Side-chain replacements in a nanobody against a Haloarcula tRNA deaminase

The binder covers two helical stretches and their adjoining loops on tRNA(adenine(34)) deaminase from Haloarcula vallismortis, a surface that mixes acidic and hydrophobic side chains. The target sequence may represent one domain of the enzyme.

Target: MPMLDFDEFDHEAHMRRAFELAETAVDRGDRPFGSVLVRDDEVVMEASNRVLTESDVRRHPELHLAYRAKREFEPDERAEVAMYTSTEPCPMCAGGLRYAGLGRVVYSVSNDEVSDFSGHEEPVRSGDILDGITEVVGPICQEEGLAIHADFDW

Starting nanobody (VHH): QVQLVESGGGLVQAGGSLRLSCTASGYPIEDLIMAWYRQAPGKERELVAAIFRSGLEVYADSVKGRFTISRDNTKNTVSLQMDSLKPEDTAVYYCNARISRRRRRTVERFWGQGTQVTVSS

Predicted complex (target, then binder):
Amino acid sequence: MPMLDFDEFDHEAHMRRAFELAETAVDRGDRPFGSVLVRDDEVVMEASNRVLTESDVRRHPELHLAYRAKREFEPDERAEVAMYTSTEPCPMCAGGLRYAGLGRVVYSVSNDEVSDFSGHEEPVRSGDILDGITEVVGPICQEEGLAIHADFDW
Amino acid sequence: QVQLVESGGGLVQAGGSLRLSCTASGYPIEDLIMAWYRQAPGKERELVAAIFRSGLEVYADSVKGRFTISRDNTKNTVSLQMDSLKPEDTAVYYCNARISRRRRRTVERFWGQGTQVTVSS
């Protein structure tokens, strides 16, 4: 039976789950970042940011899920997976995602927009790193995503 | 370096309107993220609305459809039009500005002194 095309997924529902995970990270003492992996319109993996509370730069949710996906899914399966992430993957995470070979990454808040809160500039866009491998789509739910950062005590 | 001065607060009946104004000095507001926060007695300070450098506006759910943020770059002023006011909108309202110093890799935040808004039933 054919799987749903990525464009048929409930993008807003999945992004809102990523926002919930970002808020969970804040409640724990981490920065507001969350991500989900979706296959055939069903969430198959989730992560929230744990960088500060675990003292581990690798615990960006995007990179964490990229490693988990590579361990748990075959390449053909990963190509059918879309990531929904509250913030555009940074260069580190995009590099990890390039080796995971997901079909799509959908973001709410761009790295340029986050830099207005963090003061950290990300001159390399995720789409440049992932070109030819993973389609990068965004922004979606941008107002909701930005509200999280505006409300967070950066 | 950036100084923010709020005005326009006061006492108003429920269902009424107020317009808050915040004038910035020391920096062009079009290069800032400008926001309004409020703090009711015994509660944490909360975001009300923000306007980003792009002009994109963000609102707290509790004020959507009732409040409108805007800026006037020629007067270096950000405003909050508050319509259909409710007693729960009673708070001290603070103007806030953020500037990202990307070359220095820092973010500076500036606060006004606050203006009281009281909504009577």

All structures and binding effects here are computed, so they are plausible estimates rather than measurements. Numbering is sequential along each chain and follows no antibody scheme. Each step alters the nanobody and is compared with the best design so far, called the reference.

Step 1. The replacement is F to M at position 52, in CDR2. The starting design cannot be placed reliably on the target, so the contacts of F52 are unknown. The change is expected to strengthen the complex greatly and is carried forward. M52 rests against target F117 and L146, where a flexible hydrophobic chain may fit better than a rigid ring.

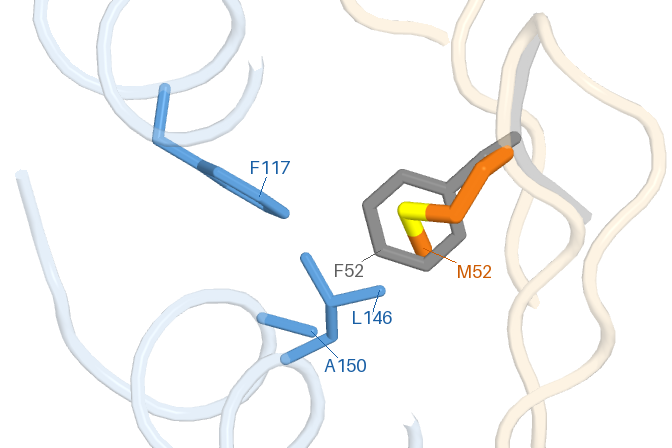
F to M at position 52 near target F117, L146 and A150, with the old side chain gray, the new one orange and target residues blue. Only one of the repeated predictions is pictured each time, with dashes for its possible hydrogen bonds; the description keeps to bonds found in a majority of the models.

Step 2. CDR3 receives S to D at position 100 and R to G at position 105. S100 hydrogen-bonds to the backbone of target S115 and lies against D116, while R105 contacts target H120. Predicted binding is much weakened relative to the reference. D100 puts a negative charge beside target D116, G105 only grazes target G119, and binder R109 loses its salt bridge to target D153. Repulsion is a likely cause, although neither replacement is tested alone.

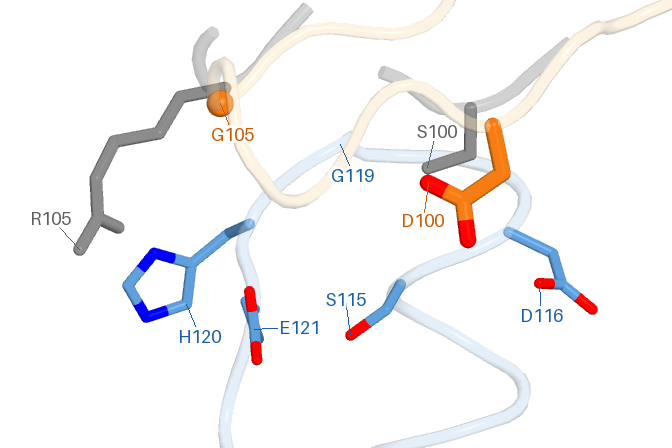
S to D at position 100 and R to G at position 105, with target S115, D116, G119 and H120.

Step 3. I to W at position 33 changes a CDR1 residue that sits against target D116 and F117. Against the reference, the variant loses heavily on predicted affinity. W33 contacts target F117 and A150, and binder R98 loses its hold on both. The large indole probably crowds out that arginine, outweighing a new hydrogen bond from binder R102 to target S115.

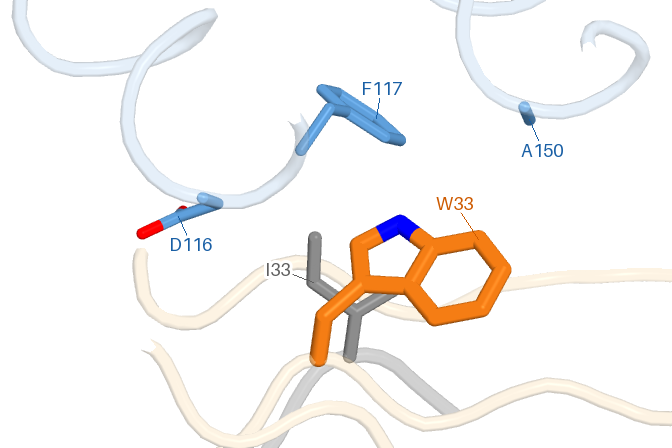
I to W at position 33, with target D116, F117 and A150.

Step 4. R to N at position 98 replaces a CDR3 residue that lies on target F117 and hydrogen-bonds to the backbone of A150. This is expected to weaken the complex. N98 makes no lasting contact, and binder R109 loses its hydrogen bond to the backbone of target W154. Asparagine appears too short to span the gap.

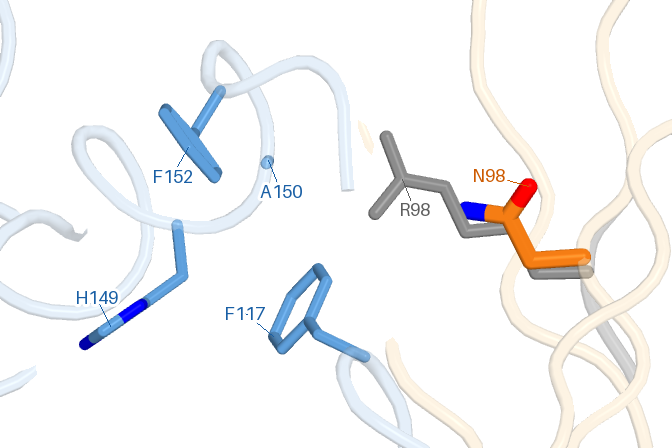
R to N at position 98, with target F117, H149, A150 and F152.

Step 5. L to H at position 56 (CDR2) is paired with T to N at position 106 (CDR3). L56 contacts target Q142 and L146, and T106 brushes target G119. Modelled binding falls below that of the reference. H56 adds hydrogen bonds to target Q142 and E143, N106 stays peripheral, and binder V107 leaves target F117. The new bonds may not repay the cost of stripping water from polar groups, though either replacement could be responsible.

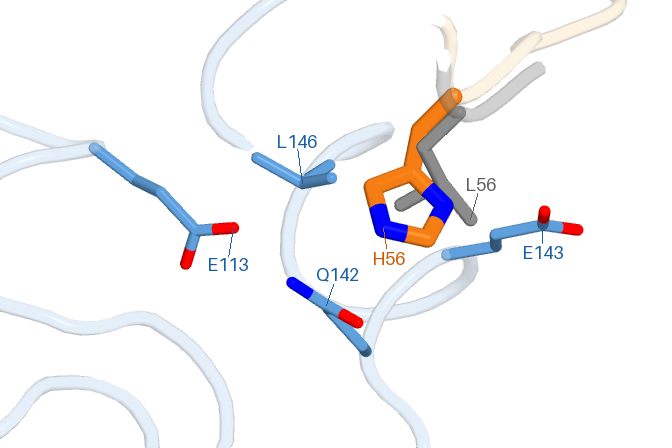
L to H at position 56, with target Q142, E143 and L146.

Step 6. E to A at position 57 alters a CDR2 residue in marginal contact with target E143. The variant wins on predicted affinity and becomes the reference. A57 is equally marginal, and binder Y37, V107 and R109 give up contacts with target A150, F117 and W154, respectively. The contacts do not explain the gain, but removing a carboxylate near an acidic surface may relieve repulsion.

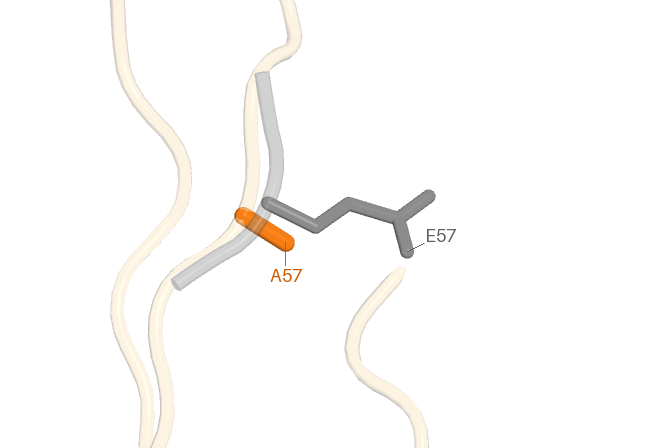
E to A at position 57, with no target residue near enough to draw.

Step 7. The replacements are A to Y at position 50 (CDR2) and R to T at position 105. A50 just reaches target A150, and R105 leans on target H120. The pair is expected to weaken the complex severely. No reliable binding arrangement emerges, so new contacts cannot be assigned. Tyrosine may be too large for the space at position 50.

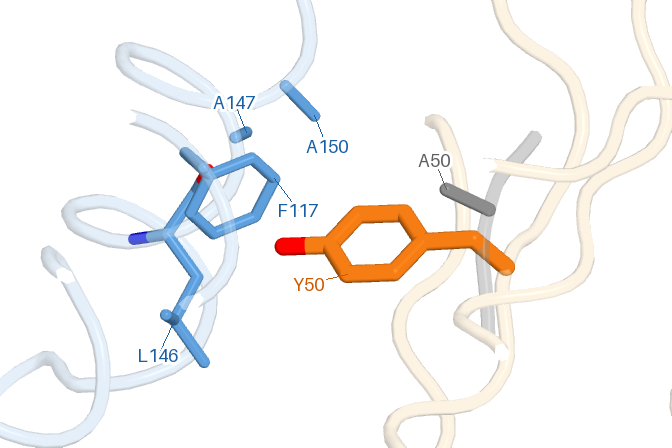
A to Y at position 50, with target F117, L146, A147 and A150.

Step 8. A to T at position 57 accompanies R to H at position 101 (CDR3). The old residues skim target E143 and G119, respectively. Computed binding is weakened relative to the reference. Both new residues remain at the fringe, and binder Y37 regains a hydrogen bond to the backbone of target A150. These contacts leave the loss unexplained.

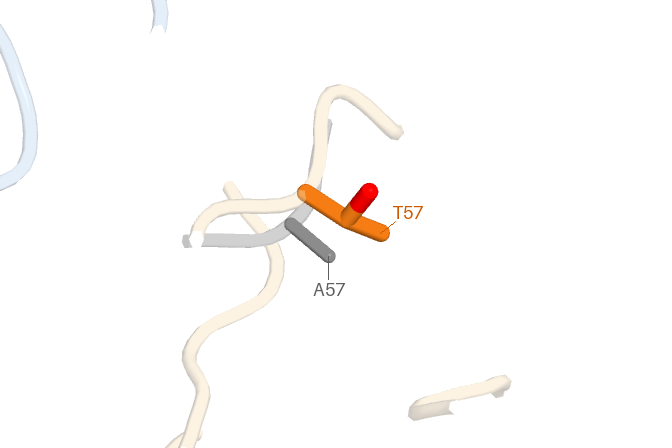
A to T at position 57, with no target residue within drawing range.

Step 9. R to H at position 53 replaces a CDR2 arginine that forms salt bridges with target D112 and D116. Against the reference, the variant loses by a wide margin on predicted affinity. H53 still touches target D116 but forms neither bridge, probably because histidine is shorter and mostly uncharged. Contacts regained by binder Y37 and R109 do not compensate.

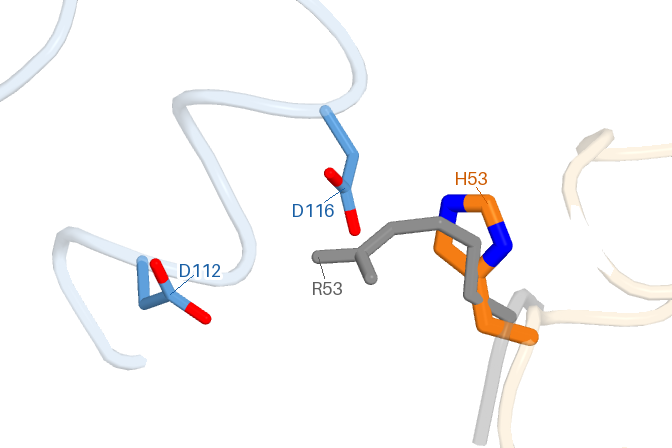
R to H at position 53, with target D112 and D116.

Step 10. CDR3 takes R to K at position 98 and R to G at position 109. R98 engages target F117 and A150, while R109 pairs with target D153 and hydrogen-bonds to the backbone of W154. A far weaker complex is expected. Neither new residue keeps a stable contact. Since lysine retains the charge, position 98 may need arginine's flat, hydrogen-bonding guanidinium group, although the loss of R109 may also contribute.

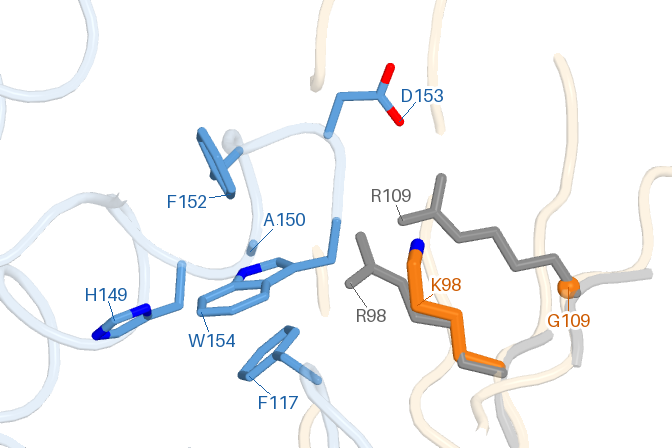
R to K at position 98 and R to G at position 109, with target F117, A150, D153 and W154.

Step 11. R to L at position 53 is combined with R to H at position 109. R53 bridges to target D112 and D116, and R109 to target D153. Predicted binding drops sharply relative to the reference. L53 merely rests on target D116, H109 has no persistent contact, and binder R102 also loses its salt bridge to target D112. As in step 9, lost charge pairing is the likely cause.

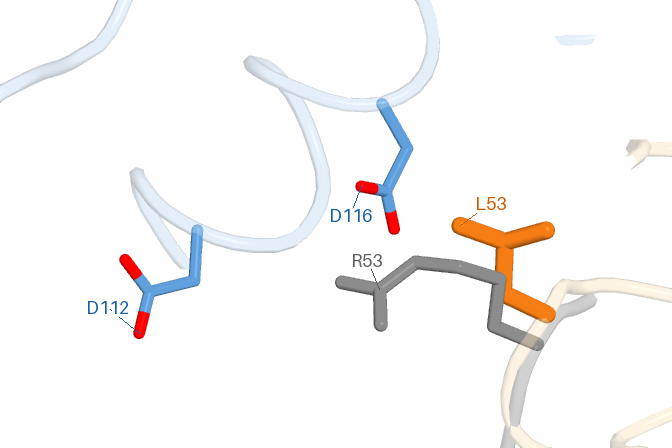
R to L at position 53, with target D112 and D116.

Step 12. The CDR3 replacements are R to S at position 101 and R to H at position 102. R101 grazes target G119, whereas R102 forms salt bridges with target D112 and D116, bonds to the D112 backbone and contacts S115 and E121. The variant loses to the reference on predicted affinity. S101 stays peripheral, and H102 hydrogen-bonds to target S115 but lacks the bridges, which probably accounts for the decline.

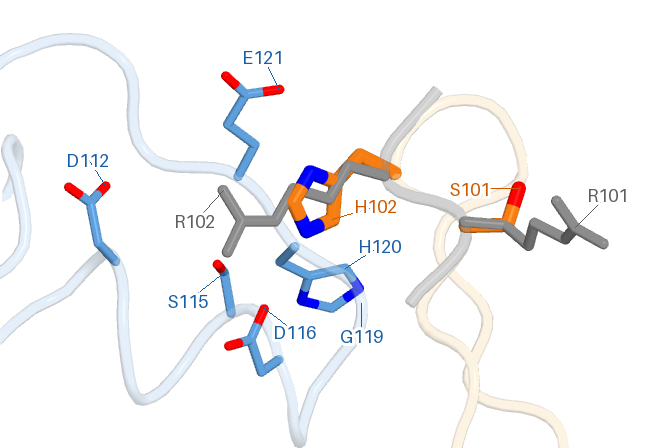
R to S at position 101 and R to H at position 102, with target D112, S115, D116 and G119.

Step 13. R to E at position 104 joins R to G at position 105, both in CDR3. R104 has no consistent partner, and R105 lies against target H120. The pair is expected to strengthen the complex, and both replacements are kept. E104 also lacks a partner, and G105 lightly touches target S118, G119 and H120. The contacts offer no explanation, though glycine might let the loop settle more easily. The result points to D100 as the main liability in step 2.

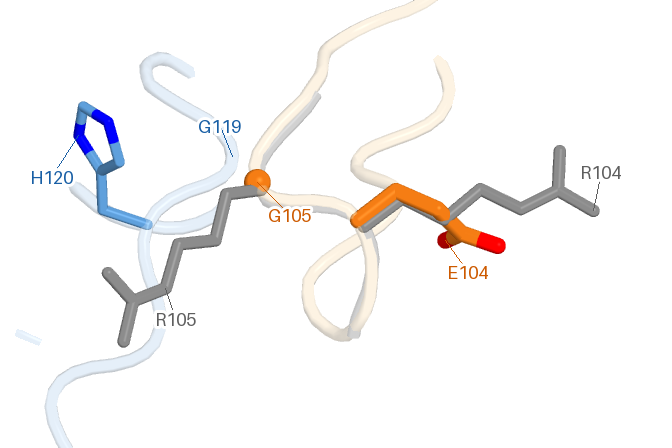
R to E at position 104 and R to G at position 105, with target G119 and H120.

Step 14. L to M at position 32 (CDR1) comes with L to I at position 56. L32 makes no regular contact, and L56 now lies against target Q142 and E143. Modelled binding is improved, and this variant becomes the reference. M32 stays off the target, while I56 contacts target Q142 and L146. Isoleucine may fit better against that target leucine, but an indirect effect of M32 cannot be excluded.

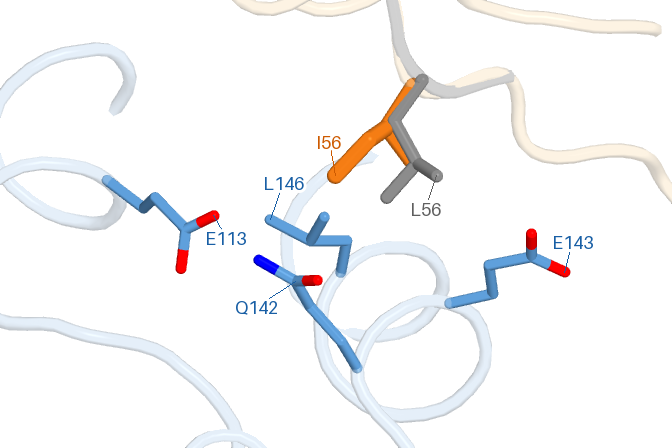
L to I at position 56, with target Q142, E143 and L146.

Step 15. The replacements are V to Y at position 58 (CDR2) and G to F at position 105. V58 nestles among target E143, L146 and A147, and G105 skims target S118 to H120. Against the reference, the variant loses badly on predicted affinity. Y58 shifts to target A147 and A150 and hydrogen-bonds to D151, while F105 meets target H120. Binder L47 loses contact with target D151, and binder R98 its bond to target A150, suggesting that added bulk disturbs the fit.

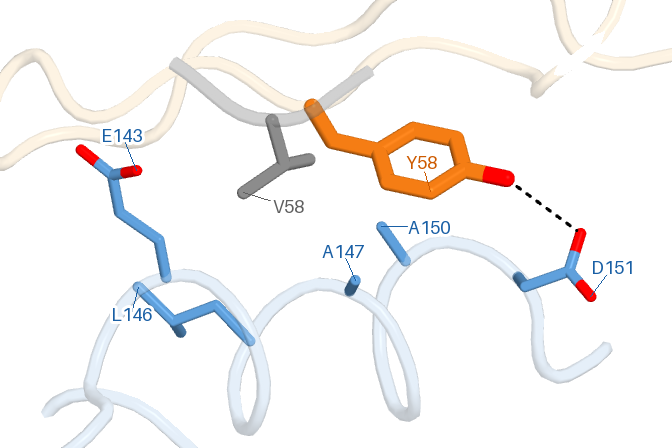
V to Y at position 58, with target E143, L146, A147, A150 and D151.

Step 16. I to K at position 33 is paired with R to K at position 109. I33 sits against target D116 and F117, while R109 now only brushes target D153 and W154. The complex is expected to weaken greatly. K33 retains only target F117, and K109 bonds to the backbone of target W154. Binder R98 loses both its partners, and binder L47 leaves target D151. A charged chain at position 33 probably suits the aromatic contact poorly.

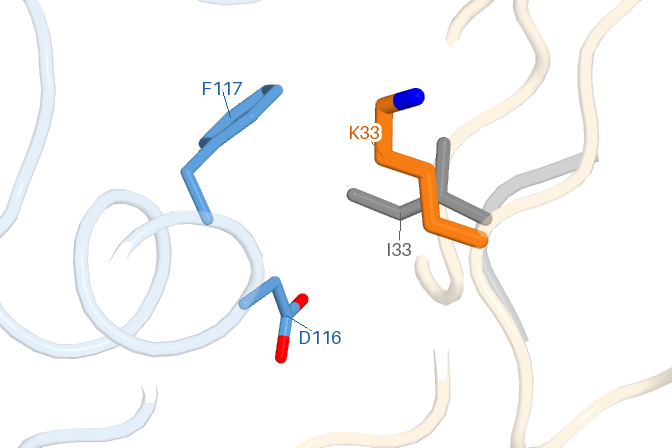
I to K at position 33, with target D116 and F117.

Step 17. I to L at position 33 accompanies G to L at position 105. I33 contacts target D116 and F117, and G105 lies loosely along target S118 to H120. Predicted binding is much weakened relative to the reference. L33 keeps only target F117, L105 meets target H120, and binder R98 and L47 lose the same contacts as in step 16. R98 disengages in every variant at position 33, which suggests that isoleucine's shape matters, although L105 may share responsibility.

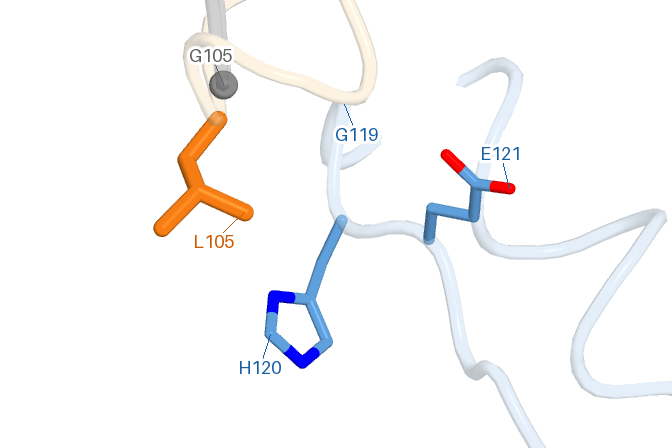
G to L at position 105, with target G119, H120 and E121.

The best design overall is that of step 14, carrying M32, M52, I56, A57, E104 and G105. Its interface is modelled with confidence, and it is predicted to bind far better than the start.

Final nanobody: QVQLVESGGGLVQAGGSLRLSCTASGYPIEDMIMAWYRQAPGKERELVAAIMRSGIAVYADSVKGRFTISRDNTKNTVSLQMDSLKPEDTAVYYCNARISRRREGTVERFWGQGTQVTVSS

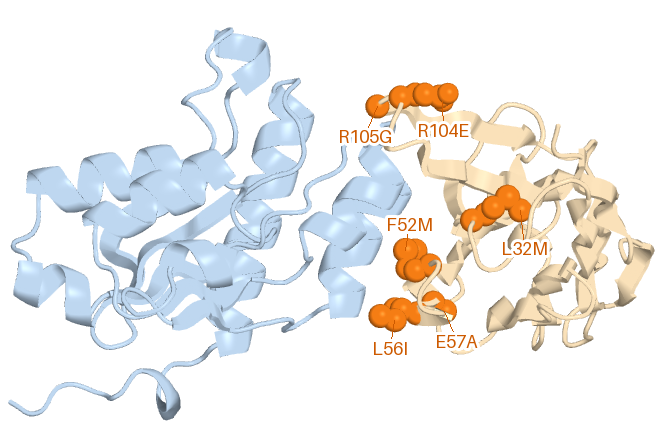
The final complex, with the target pale blue, the binder pale orange and side chains that differ from the start as orange spheres.

The predictions favor a binder that covers target F117, L146 and their neighbors with medium-sized hydrophobic side chains: I33, M52, I56 and V58, flanked by framework L47. They favor arginine at binder positions 53 and 102 to pair with target D112 and D116, and at 98 to span target F117 and the A150 backbone. Small, neutral residues appear to suit binder positions 57, 100 and 105, with S100 bonding to the target backbone.

The predictions disfavor removing those three arginines and, as far as paired replacements allow a judgment, placing an acid at 57 or 100, putting large aromatics at 33, 50, 52 or 58, or exchanging I33 even for leucine. On this acidic surface, positive charge appears most useful where it has a definite partner, and extra hydrogen bonds alone do not ensure better predicted binding.